Antibody Fv mutations against a bacterial putative thioredoxin

The starting design is an antibody Fv whose heavy chain (HC) and light chain (LC) variable domains both rest against the target, a putative thioredoxin from bacteria.

Starting design: VH: QVQLVQSGAEVKKPGASVKVSCKASGYTFTISRMHWVRQAPGQGLEWMGYIFPVNGETKYNEKFKGKATMTSDTSASTAYMELSSLRSDDTAVYYCARPLGPSSGDFGYWGQGTTVTVSS VL: DIVMTQSPSTLSASVGDRVTITCKASQSGFLYVAWYQQKPGKAPKLLISDNDILQSGVPSRFSGSGSGTEFTLTISSLQPDDFATYFCQQNRYFPLTFGQGTKLEIK

Target: MRSGQGEGDHGGRLDAAELGARLGERATLVQFSSAFCQPCRATRRVLADVARMVDGVAHVEIDAEARLDLVRRLDVVRTPTVLVLDAAGRIVRRAAGQPRTADVIAALGAAV

This is the structural model for those sequences.
């Protein structure tokens, strides 16, 4: 069976059902994390701060160990990994490792 | 909507055991660790440990190793905590709790609590 | 273990007052602190995560701050619904530990 989900190959696409959360109206910051990973906690703080500052931006944190299906499909090779989704759920930017706030804000420009 | 519904109150004698359940709904049970927190009468909150339903991993506060055993049944979306060799100072309310996200222990979702009373 | 010590243990205040509850950690270490409200017979409710992130549905009169070993919860103008017991929690290091609680009572 071929699914219509995940259409488009600039990093792919994610919908609310796959994420287990609503997409942001303008953008969604998706974070893959491991348990008690200090760079992941720091990244959570940065992304939560940005989502609070910019209207229409959601932050969703995913446990990589709980979602090996997504890890494999999206080729997530380490945590933290951050994806920036546009309003349609298309992945427009990706970064491995802990981002700086300024880099996240700049990356949102590609989505909004 | 995330809900955690716990089993009812228990009255036990010293030496007995008790198994408290926590049924989860409104999310995929395996995506998050389930934690257990104790509150003795008139006292504060104590973290007991967690189970990760996806793979059965547990972590216990050293204080409760040998006292508490945490398990889960993924097909029933239910976490369990068994307390063995009950003593009167095991009398408390026991909560299951789920964190907001995988990298934290900020408990955004709580069961209603299960009162366990141990009396001779 | 990191001991979280709250002060005061009991706080009497009137509707409209600004109150501050303090939580001190026994060790520094870039702690992550959450704040919970608990009413009698009810489970705790998360108010603040990660030192200062207000949870959805929590009134904006609640705020958190702090770093190092000292963390605060502030209620800028008390309302009748705010009389409850408040707990801080560090959740960076195992075992996760809670403060002993602050009971906020009507004066």
């Amino acid at each position: 069976m071929r699914s219509g989900q995940g259409e488009g190959d600039h990093g792919g696409r994610l919908d609310a059902a796959e994420l287990g959360a609503r997409l942001g109206e303008r953008a969604t910051l998706v974070q893959f994390s491991s348990a008690f990973c200090q760079p992941c906690r720091a990244t959570r703080r940065v992304l939560a701060d940005v989502a609070r500052m910019v209207d229409g931006v959601a932050h969703v944190e995913i446990d990589a160990e709980a979602r090996l299906d997504l890890v494999r499909r999206l080729d997530v090779v380490r945590t933290p990994t951050v994806l920036v989704l546009d309003a349609a759920g298309r992945i427009v930017r990706r970064a491995a490792g802990q981002p700086r706030t300024a880099d996240v804000i700049a990356a949102l420009g590609a989505a909004v | 909507q995330v809900q955690l519904v716990q089993s009812g109150a228990e009255v036990k004698k010293p030496g007995a055991s008790v198994k408290v359940s926590c049924k989860a709904s409104g999310y995929t049970f395996t995506i998050s660790r389930m934690h257990w927190v104790r509150q003795a009468p008139g006292q504060g909150l104590e973290w007991m440990g967690y189970i990760f339903p996806v793979n059965g991993e547990t972590k216990y506060n050293e204080k409760f190793k040998g006292k508490a055993t945490m398990t889960s049944d993924t097909s029933a979306s239910t976490a369990y905590m068994e307390l063995s060799s009950l003593r009167s100072d095991d009398t408390a309310v026991y909560y299951c709790a789920r964190p907001l996200g995988p990298s934290s222990g900020d408990f955004g979702y709580w069961g209603q609590g299960t009162t366990v009373t141990v009396s001779s | 273990d990191i001991v979280m010590t709250q002060s005061p243990s009991t706080l009497s205040a009137s509707v409209g007052d600004r109150v501050t509850i303090t939580c001190k950690a026994s060790q520094s270490g870039f702690l992550y602190v959450a704040w919970y409200q608990q009413k009698p017979g009810k489970a705790p409710k998360l108010l603040i995560s990660d030192n200062d992130i207000l949870q959805s549905g929590v009134p904006s009169r609640f705020s958190g701050s702090g770093s190092g070993t000292e963390f605060t919860l502030t209620i800028s103008s008390l309302q009748p619904d705010d009389f409850a017991t408040y707990f801080c929690q560090q959740n960076r290091y195992f075992p996760l530990t809670f403060g002993q609680g602050t009971k906020l009572e009507i004066k």

Numbering is sequential along each chain and follows no antibody scheme. The HC covers an acidic patch: HC Arg33 forms salt bridges with target Asp63 and Glu65, while HC Phe52, Val54 and Pro102 lie against the target stretch from Glu61 to Ala66. The LC faces a basic helix, where LC Asp50 pairs with target Arg41 and Arg44, and LC Asp52 with target Arg45. Nearby, LC Arg92 meets target Gln38 and LC Phe94 meets target Phe36.

All structures and outcomes here are computed predictions, with no experimental confirmation. Each candidate is made from, and compared with, the parent sequence, meaning the best design up to that point.

1. Q: What does HC p.Gly101Asn in CDR-H3 do? A: It is predicted to improve binding and joins the parent sequence. Glycine only grazes target Glu61, whereas asparagine rests against target Arg44. The added contact appears to outweigh the losses: HC Asp106 gives up its salt bridge to target Arg44, and HC Ser103 and Ser104 stop packing against target Arg41.

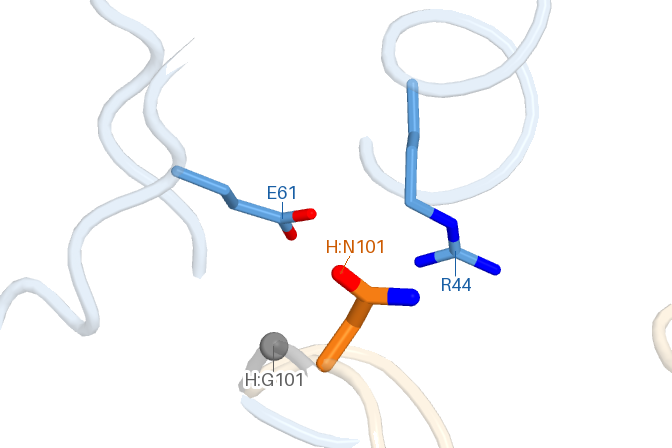
HC p.Gly101Asn is shown with the old side chain in gray, the new one in orange, and target Arg44 and Glu61 in blue. Throughout, dashed lines are the polar contacts of just the one model drawn; the text follows the consensus of the predictions, so the two can differ.

2. Q: How does LC p.Arg92Ser in CDR-L3 fare? A: This candidate is less likely to bind, by the model, and is set aside. Arginine lies along target Gln38 and hydrogen-bonds to it. Serine, probably too short for the gap, only brushes target Gln38 and Arg41.

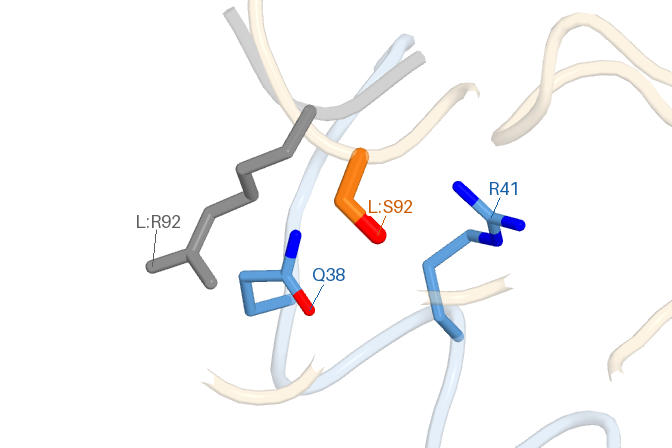
LC p.Arg92Ser is shown with target Gln38 and Arg41.

3. Q: What follows from HC p.Ile31Tyr in CDR-H1? A: The mutation is predicted to stabilize the complex and is kept. Isoleucine scarcely reaches target Asp63 and Ala66, while tyrosine packs against target Arg67 and hydrogen-bonds to it. A long aromatic side chain with a polar tip plausibly suits an arginine partner.

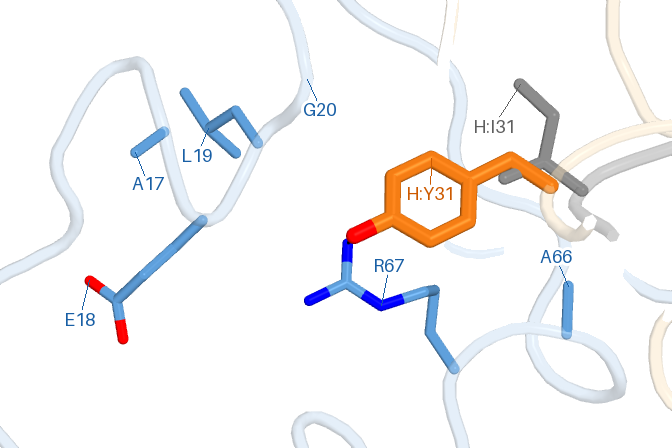
HC p.Ile31Tyr appears with target residues including Ala66 and Arg67.

4. Q: With HC Tyr31 in place, what is the effect of LC p.Arg92Ser? A: It is predicted to impair binding again, so arginine stays. The hydrogen bond and packing with target Gln38 disappear as before. Elsewhere, HC Ser103 shifts its hydrogen bond from target Glu61 to Asp63.

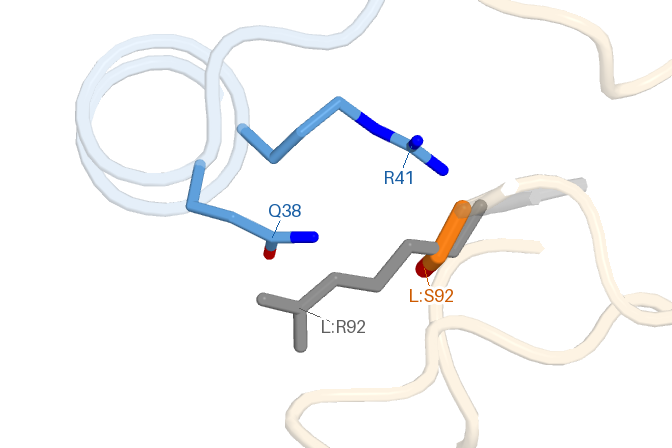
Target Gln38 and Arg41 are drawn beside LC p.Arg92Ser.

5. Q: What happens when HC p.Asn101Trp and HC p.Ser103His are combined? A: The pair is predicted to be severely damaging and is dropped. In the parent sequence, HC Asn101 rests on target Arg44, while HC Ser103 hydrogen-bonds to target Glu61 and, backbone to backbone, to target Phe36. The candidate cannot be placed reliably, so its contacts are unknown. Crowding is a possible cause, but neither mutation can be singled out.

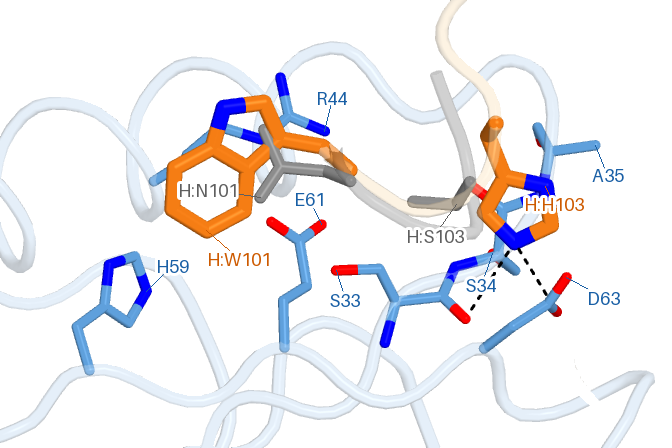
HC p.Asn101Trp and p.Ser103His appear with target residues including Ser34, Arg44, Glu61 and Asp63.

6. Q: How do HC p.Ser103Ile and, in CDR-L2, LC p.Ile53Leu perform together? A: They are predicted to destabilize the complex, and neither is kept. HC Ile103 trades serine's hydrogen bonds for packing against target Ser33, Ser34 and Asp63. LC Leu53 loses isoleucine's contact with target Arg45 and only skims target Asp49 and Arg52. Either change could be responsible.

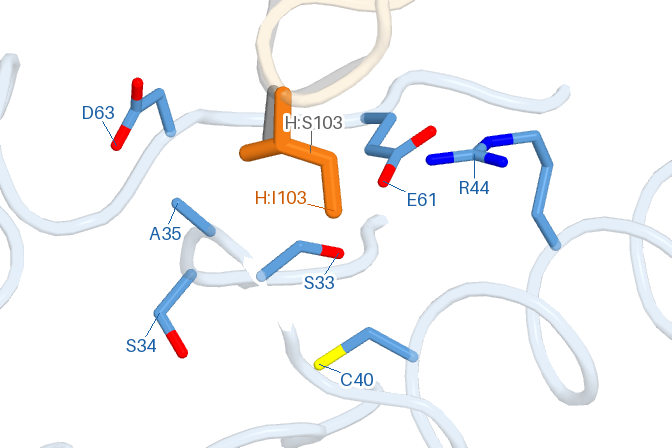
HC p.Ser103Ile is shown among target residues including Ser33, Ser34, Glu61 and Asp63.

7. Q: What does LC p.Leu96Phe in CDR-L3 do? A: It is predicted to be tolerated without a clear gain, so leucine remains. Phenylalanine turns a glancing contact with target Phe36 into packing, and HC Asp106 gains a salt bridge to target Arg41. However, HC Ser103 loses its backbone bond to target Phe36, and these changes may cancel.

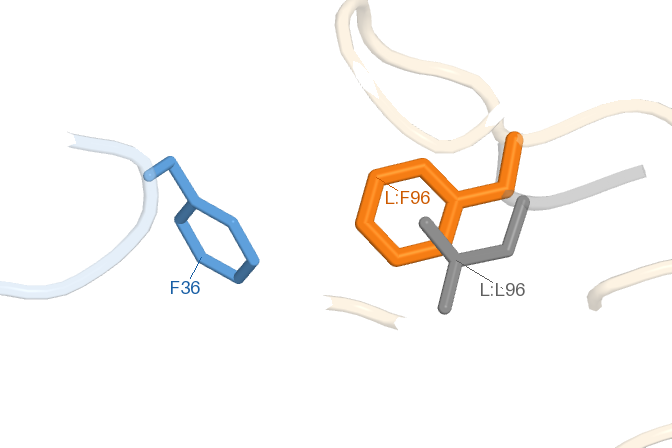
LC p.Leu96Phe is shown with target Phe36.

8. Q: What is the result of HC p.Val54Leu in CDR-H2? A: By the model, binding becomes less likely, and valine is retained. Both side chains sit against target Ala66, so the contacts do not explain the difference.

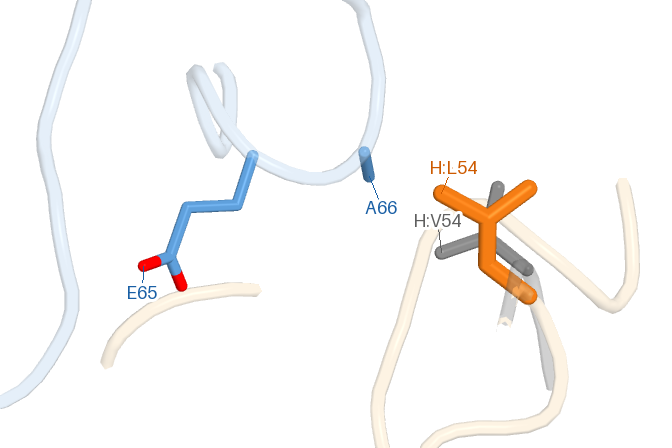
HC p.Val54Leu appears beside target Glu65 and Ala66.

9. Q: How does LC p.Phe30Asp in CDR-L1 fare? A: Predicted to be advantageous, it enters the parent sequence. The contacts offer no clear reason: both residues merely graze target Gln38, while HC Ser103 loses its bond to target Glu61 and LC Asp50 its salt bridge to target Arg44. A negative charge near the target's basic helix may help at longer range.

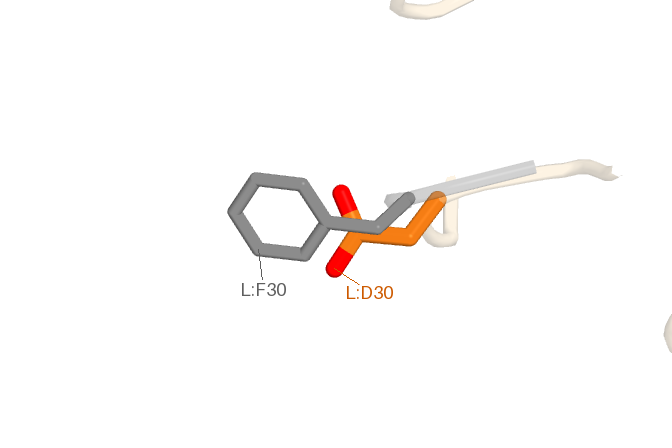
LC p.Phe30Asp is shown with no target residue near enough to draw.

10. Q: What comes of LC p.Phe94Leu in CDR-L3? A: Predicted binding is about the same, and the parent sequence is unchanged. Leucine rests against target Phe36 as phenylalanine does, suggesting that this hydrophobic contact does not need a second aromatic ring.

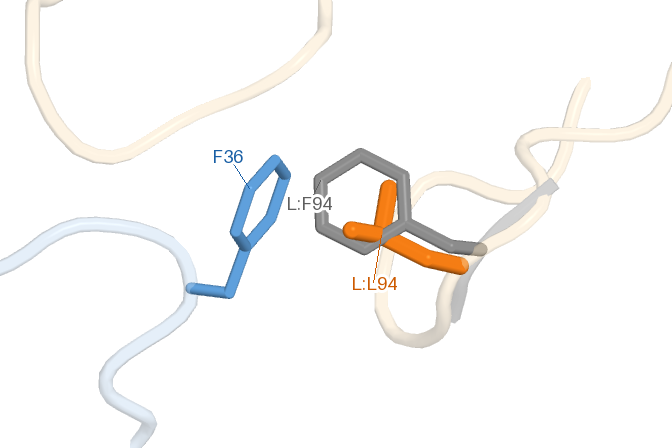
Target Phe36 is drawn beside LC p.Phe94Leu.

11. Q: What is the effect of HC p.Pro102Lys in CDR-H3? A: It is predicted to impair binding greatly and is discarded. Proline fits against target Glu61 and Asp63, whereas lysine hardly touches them despite its opposite charge. HC Ser103 regains its bond to target Glu61, but proline's compact shape and restraint on the loop probably matter more.

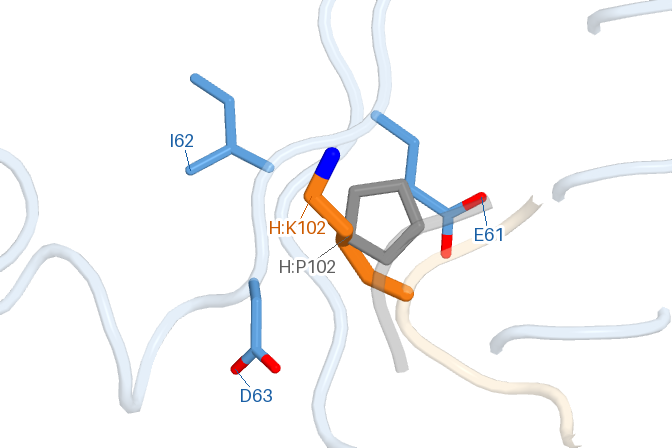
HC p.Pro102Lys is shown with target Glu61, Ile62 and Asp63.

12. Q: What does LC p.Arg92Met do? A: Methionine is predicted to be tolerated, with no clear advantage, and is not adopted. It replaces arginine's hydrogen bond to target Gln38 with packing against target Phe36, Cys37 and Gln38. LC Asp30 gains a backbone hydrogen bond to target Gln38, and LC Asp50 again pairs with target Arg44. Set beside the serine candidates, this suggests that reach matters more here than charge.

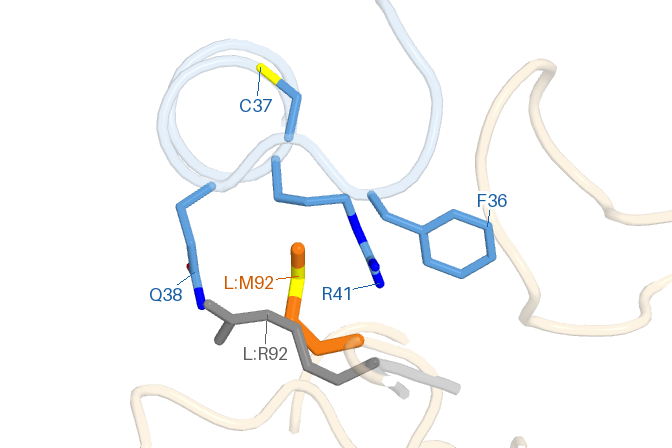
LC p.Arg92Met appears with target Phe36, Cys37, Gln38 and Arg41.

13. Q: How does HC p.Pro102Tyr fare alongside LC p.Tyr32Gln in CDR-L1? A: The combination is predicted to be damaging and is left behind. HC Tyr102 keeps only faint contact with target Glu61 and Asp63, while HC Asn101 stops packing against target Arg44 and HC Ser103 loses its backbone bond to target Phe36. LC Gln32 adds a hydrogen bond to target Arg41 but leaves target Gln38. Candidate 11 makes the loss of proline a suspect, though neither mutation is isolated.

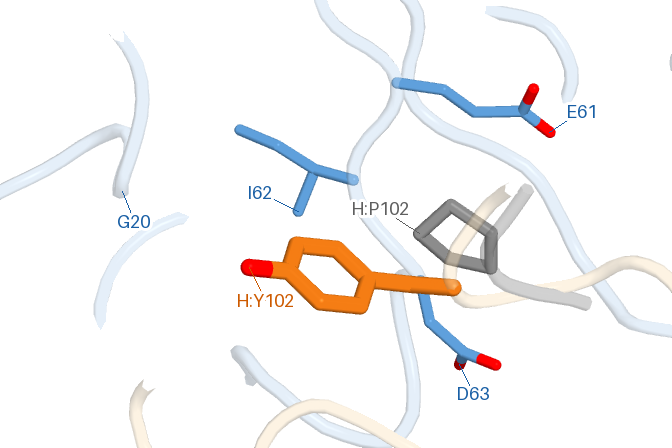
HC p.Pro102Tyr is shown with target Gly20, Glu61, Ile62 and Asp63.

14. Q: What follows from LC p.Asp52Trp in CDR-L2? A: It is predicted to destabilize the complex, so aspartate stays. The salt bridge to target Arg45 gives way to slight contact with target Arg45 and Asp49. Although LC Tyr32 now leans on target Arg45, that apparently cannot replace the charge pair.

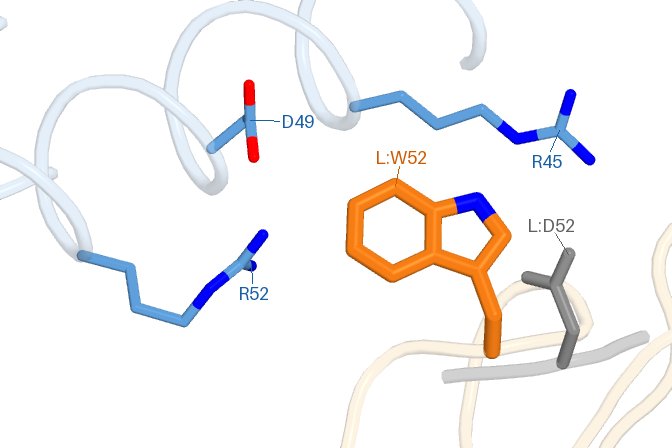
LC p.Asp52Trp appears with target Arg45, Asp49 and Arg52.

15. Q: What is the result of HC p.Tyr31Glu? A: The model makes this candidate less likely to bind, and tyrosine is retained. Glutamate could in principle pair with target Arg67, but it loses tyrosine's packing and hydrogen bond there and only brushes target Asp63 and Ala66. Like isoleucine, it seems to lack the necessary reach and surface.

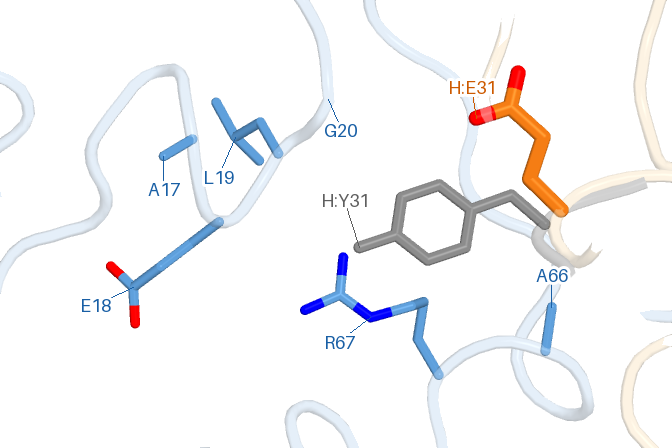
HC p.Tyr31Glu is shown with target residues including Ala66 and Arg67.

16. Q: What comes of HC p.Asn101Thr? A: Predicted binding hardly changes, and asparagine remains. Both residues lie against target Arg44, so a modest polar side chain appears sufficient for the contact that glycine lacks.

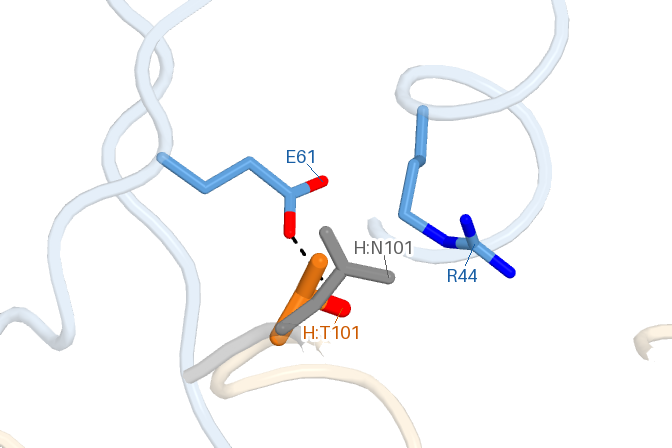
Target Arg44 and Glu61 are drawn beside HC p.Asn101Thr.

17. Q: How do LC p.Tyr32Thr and LC p.Phe94Leu perform together? A: They are predicted to improve binding, and both are carried forward. LC Thr32 keeps tyrosine's packing against target Arg41 and makes a hydrogen bond to target Gln38, as LC Arg92 loses its own. LC Leu94 preserves the contact with target Phe36. LC Asp30 gains a salt bridge to target Arg41 and a backbone hydrogen bond to target Gln38, and LC Asp50 gains a salt bridge to target Arg45. Since leucine alone is neutral in candidate 10, threonine probably drives the gain, perhaps by letting its loop settle closer.

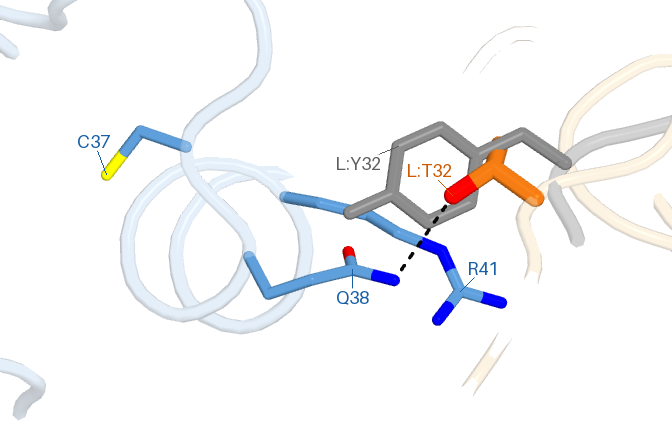
LC p.Tyr32Thr is shown with target Cys37, Gln38 and Arg41.

18. Q: What does HC p.Phe52Asn in CDR-H2 do? A: It is predicted to impair binding and is not kept. Phenylalanine spans target Asp63, Glu65 and Ala66, whereas asparagine scarcely reaches the latter two. HC Tyr50 gains contact with target Phe36, but LC Asp30 loses its salt bridge to target Arg41. The ring's broad surface seems valuable even on this polar patch.

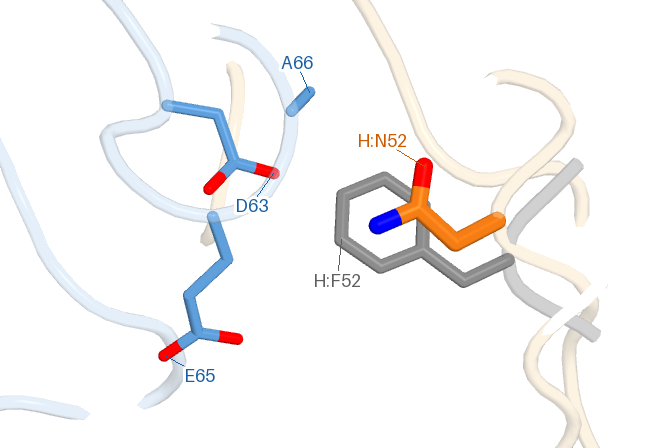
HC p.Phe52Asn appears with target Asp63, Glu65 and Ala66.

The best design overall is candidate 17, carrying HC p.Ile31Tyr and p.Gly101Asn with LC p.Phe30Asp, p.Tyr32Thr and p.Phe94Leu. By the model, it is far more likely to bind than the starting design, and its interface is predicted with confidence.

Final design: VH: QVQLVQSGAEVKKPGASVKVSCKASGYTFTYSRMHWVRQAPGQGLEWMGYIFPVNGETKYNEKFKGKATMTSDTSASTAYMELSSLRSDDTAVYYCARPLNPSSGDFGYWGQGTTVTVSS VL: DIVMTQSPSTLSASVGDRVTITCKASQSGDLTVAWYQQKPGKAPKLLISDNDILQSGVPSRFSGSGSGTEFTLTISSLQPDDFATYFCQQNRYLPLTFGQGTKLEIK

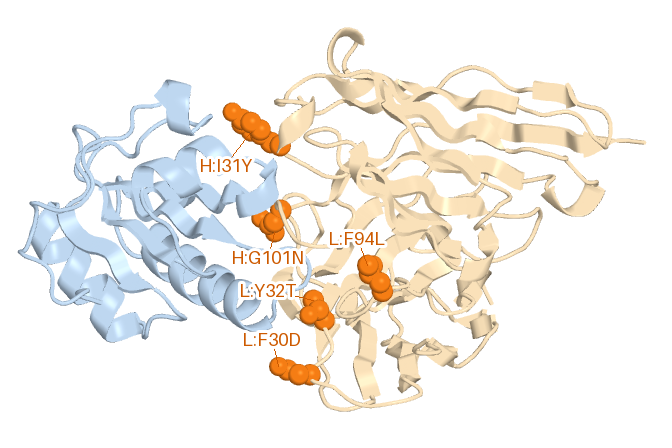
The whole final complex is shown with the target in pale blue, the binder in pale orange, and side chains that differ from the start as orange spheres.

Against the target's basic helix, the predictions favor acidic side chains, with LC Asp30, Asp50 and Asp52 engaging target Arg41 and Arg45. Small polar residues complete this surface: threonine at LC 32 by target Gln38 and Arg41, and asparagine or threonine at HC 101 by target Arg44. A long side chain, arginine or methionine, suits LC 92, and either leucine or phenylalanine serves at LC 94 and 96 against target Phe36.

Around the target's acidic patch, the predictions favor close fit alongside the salt bridges of HC Arg33, which no candidate varies. HC Pro102 covers target Glu61 and Asp63, HC Phe52 and Val54 meet around target Ala66, and HC Tyr31 reaches target Arg67. HC Ser103 supplies hydrogen bonds, although its replacements are tested only in pairs.

The predictions argue against replacing HC Pro102, adding bulk at HC 101 and 103 together, lengthening HC Val54 to leucine, putting short polar residues at HC 52 or LC 92, and trading LC Asp52 for a large aromatic. Opposite charge alone is not expected to suffice, as lysine at HC 102 and glutamate at HC 31 both give up modelled packing without gaining a salt bridge.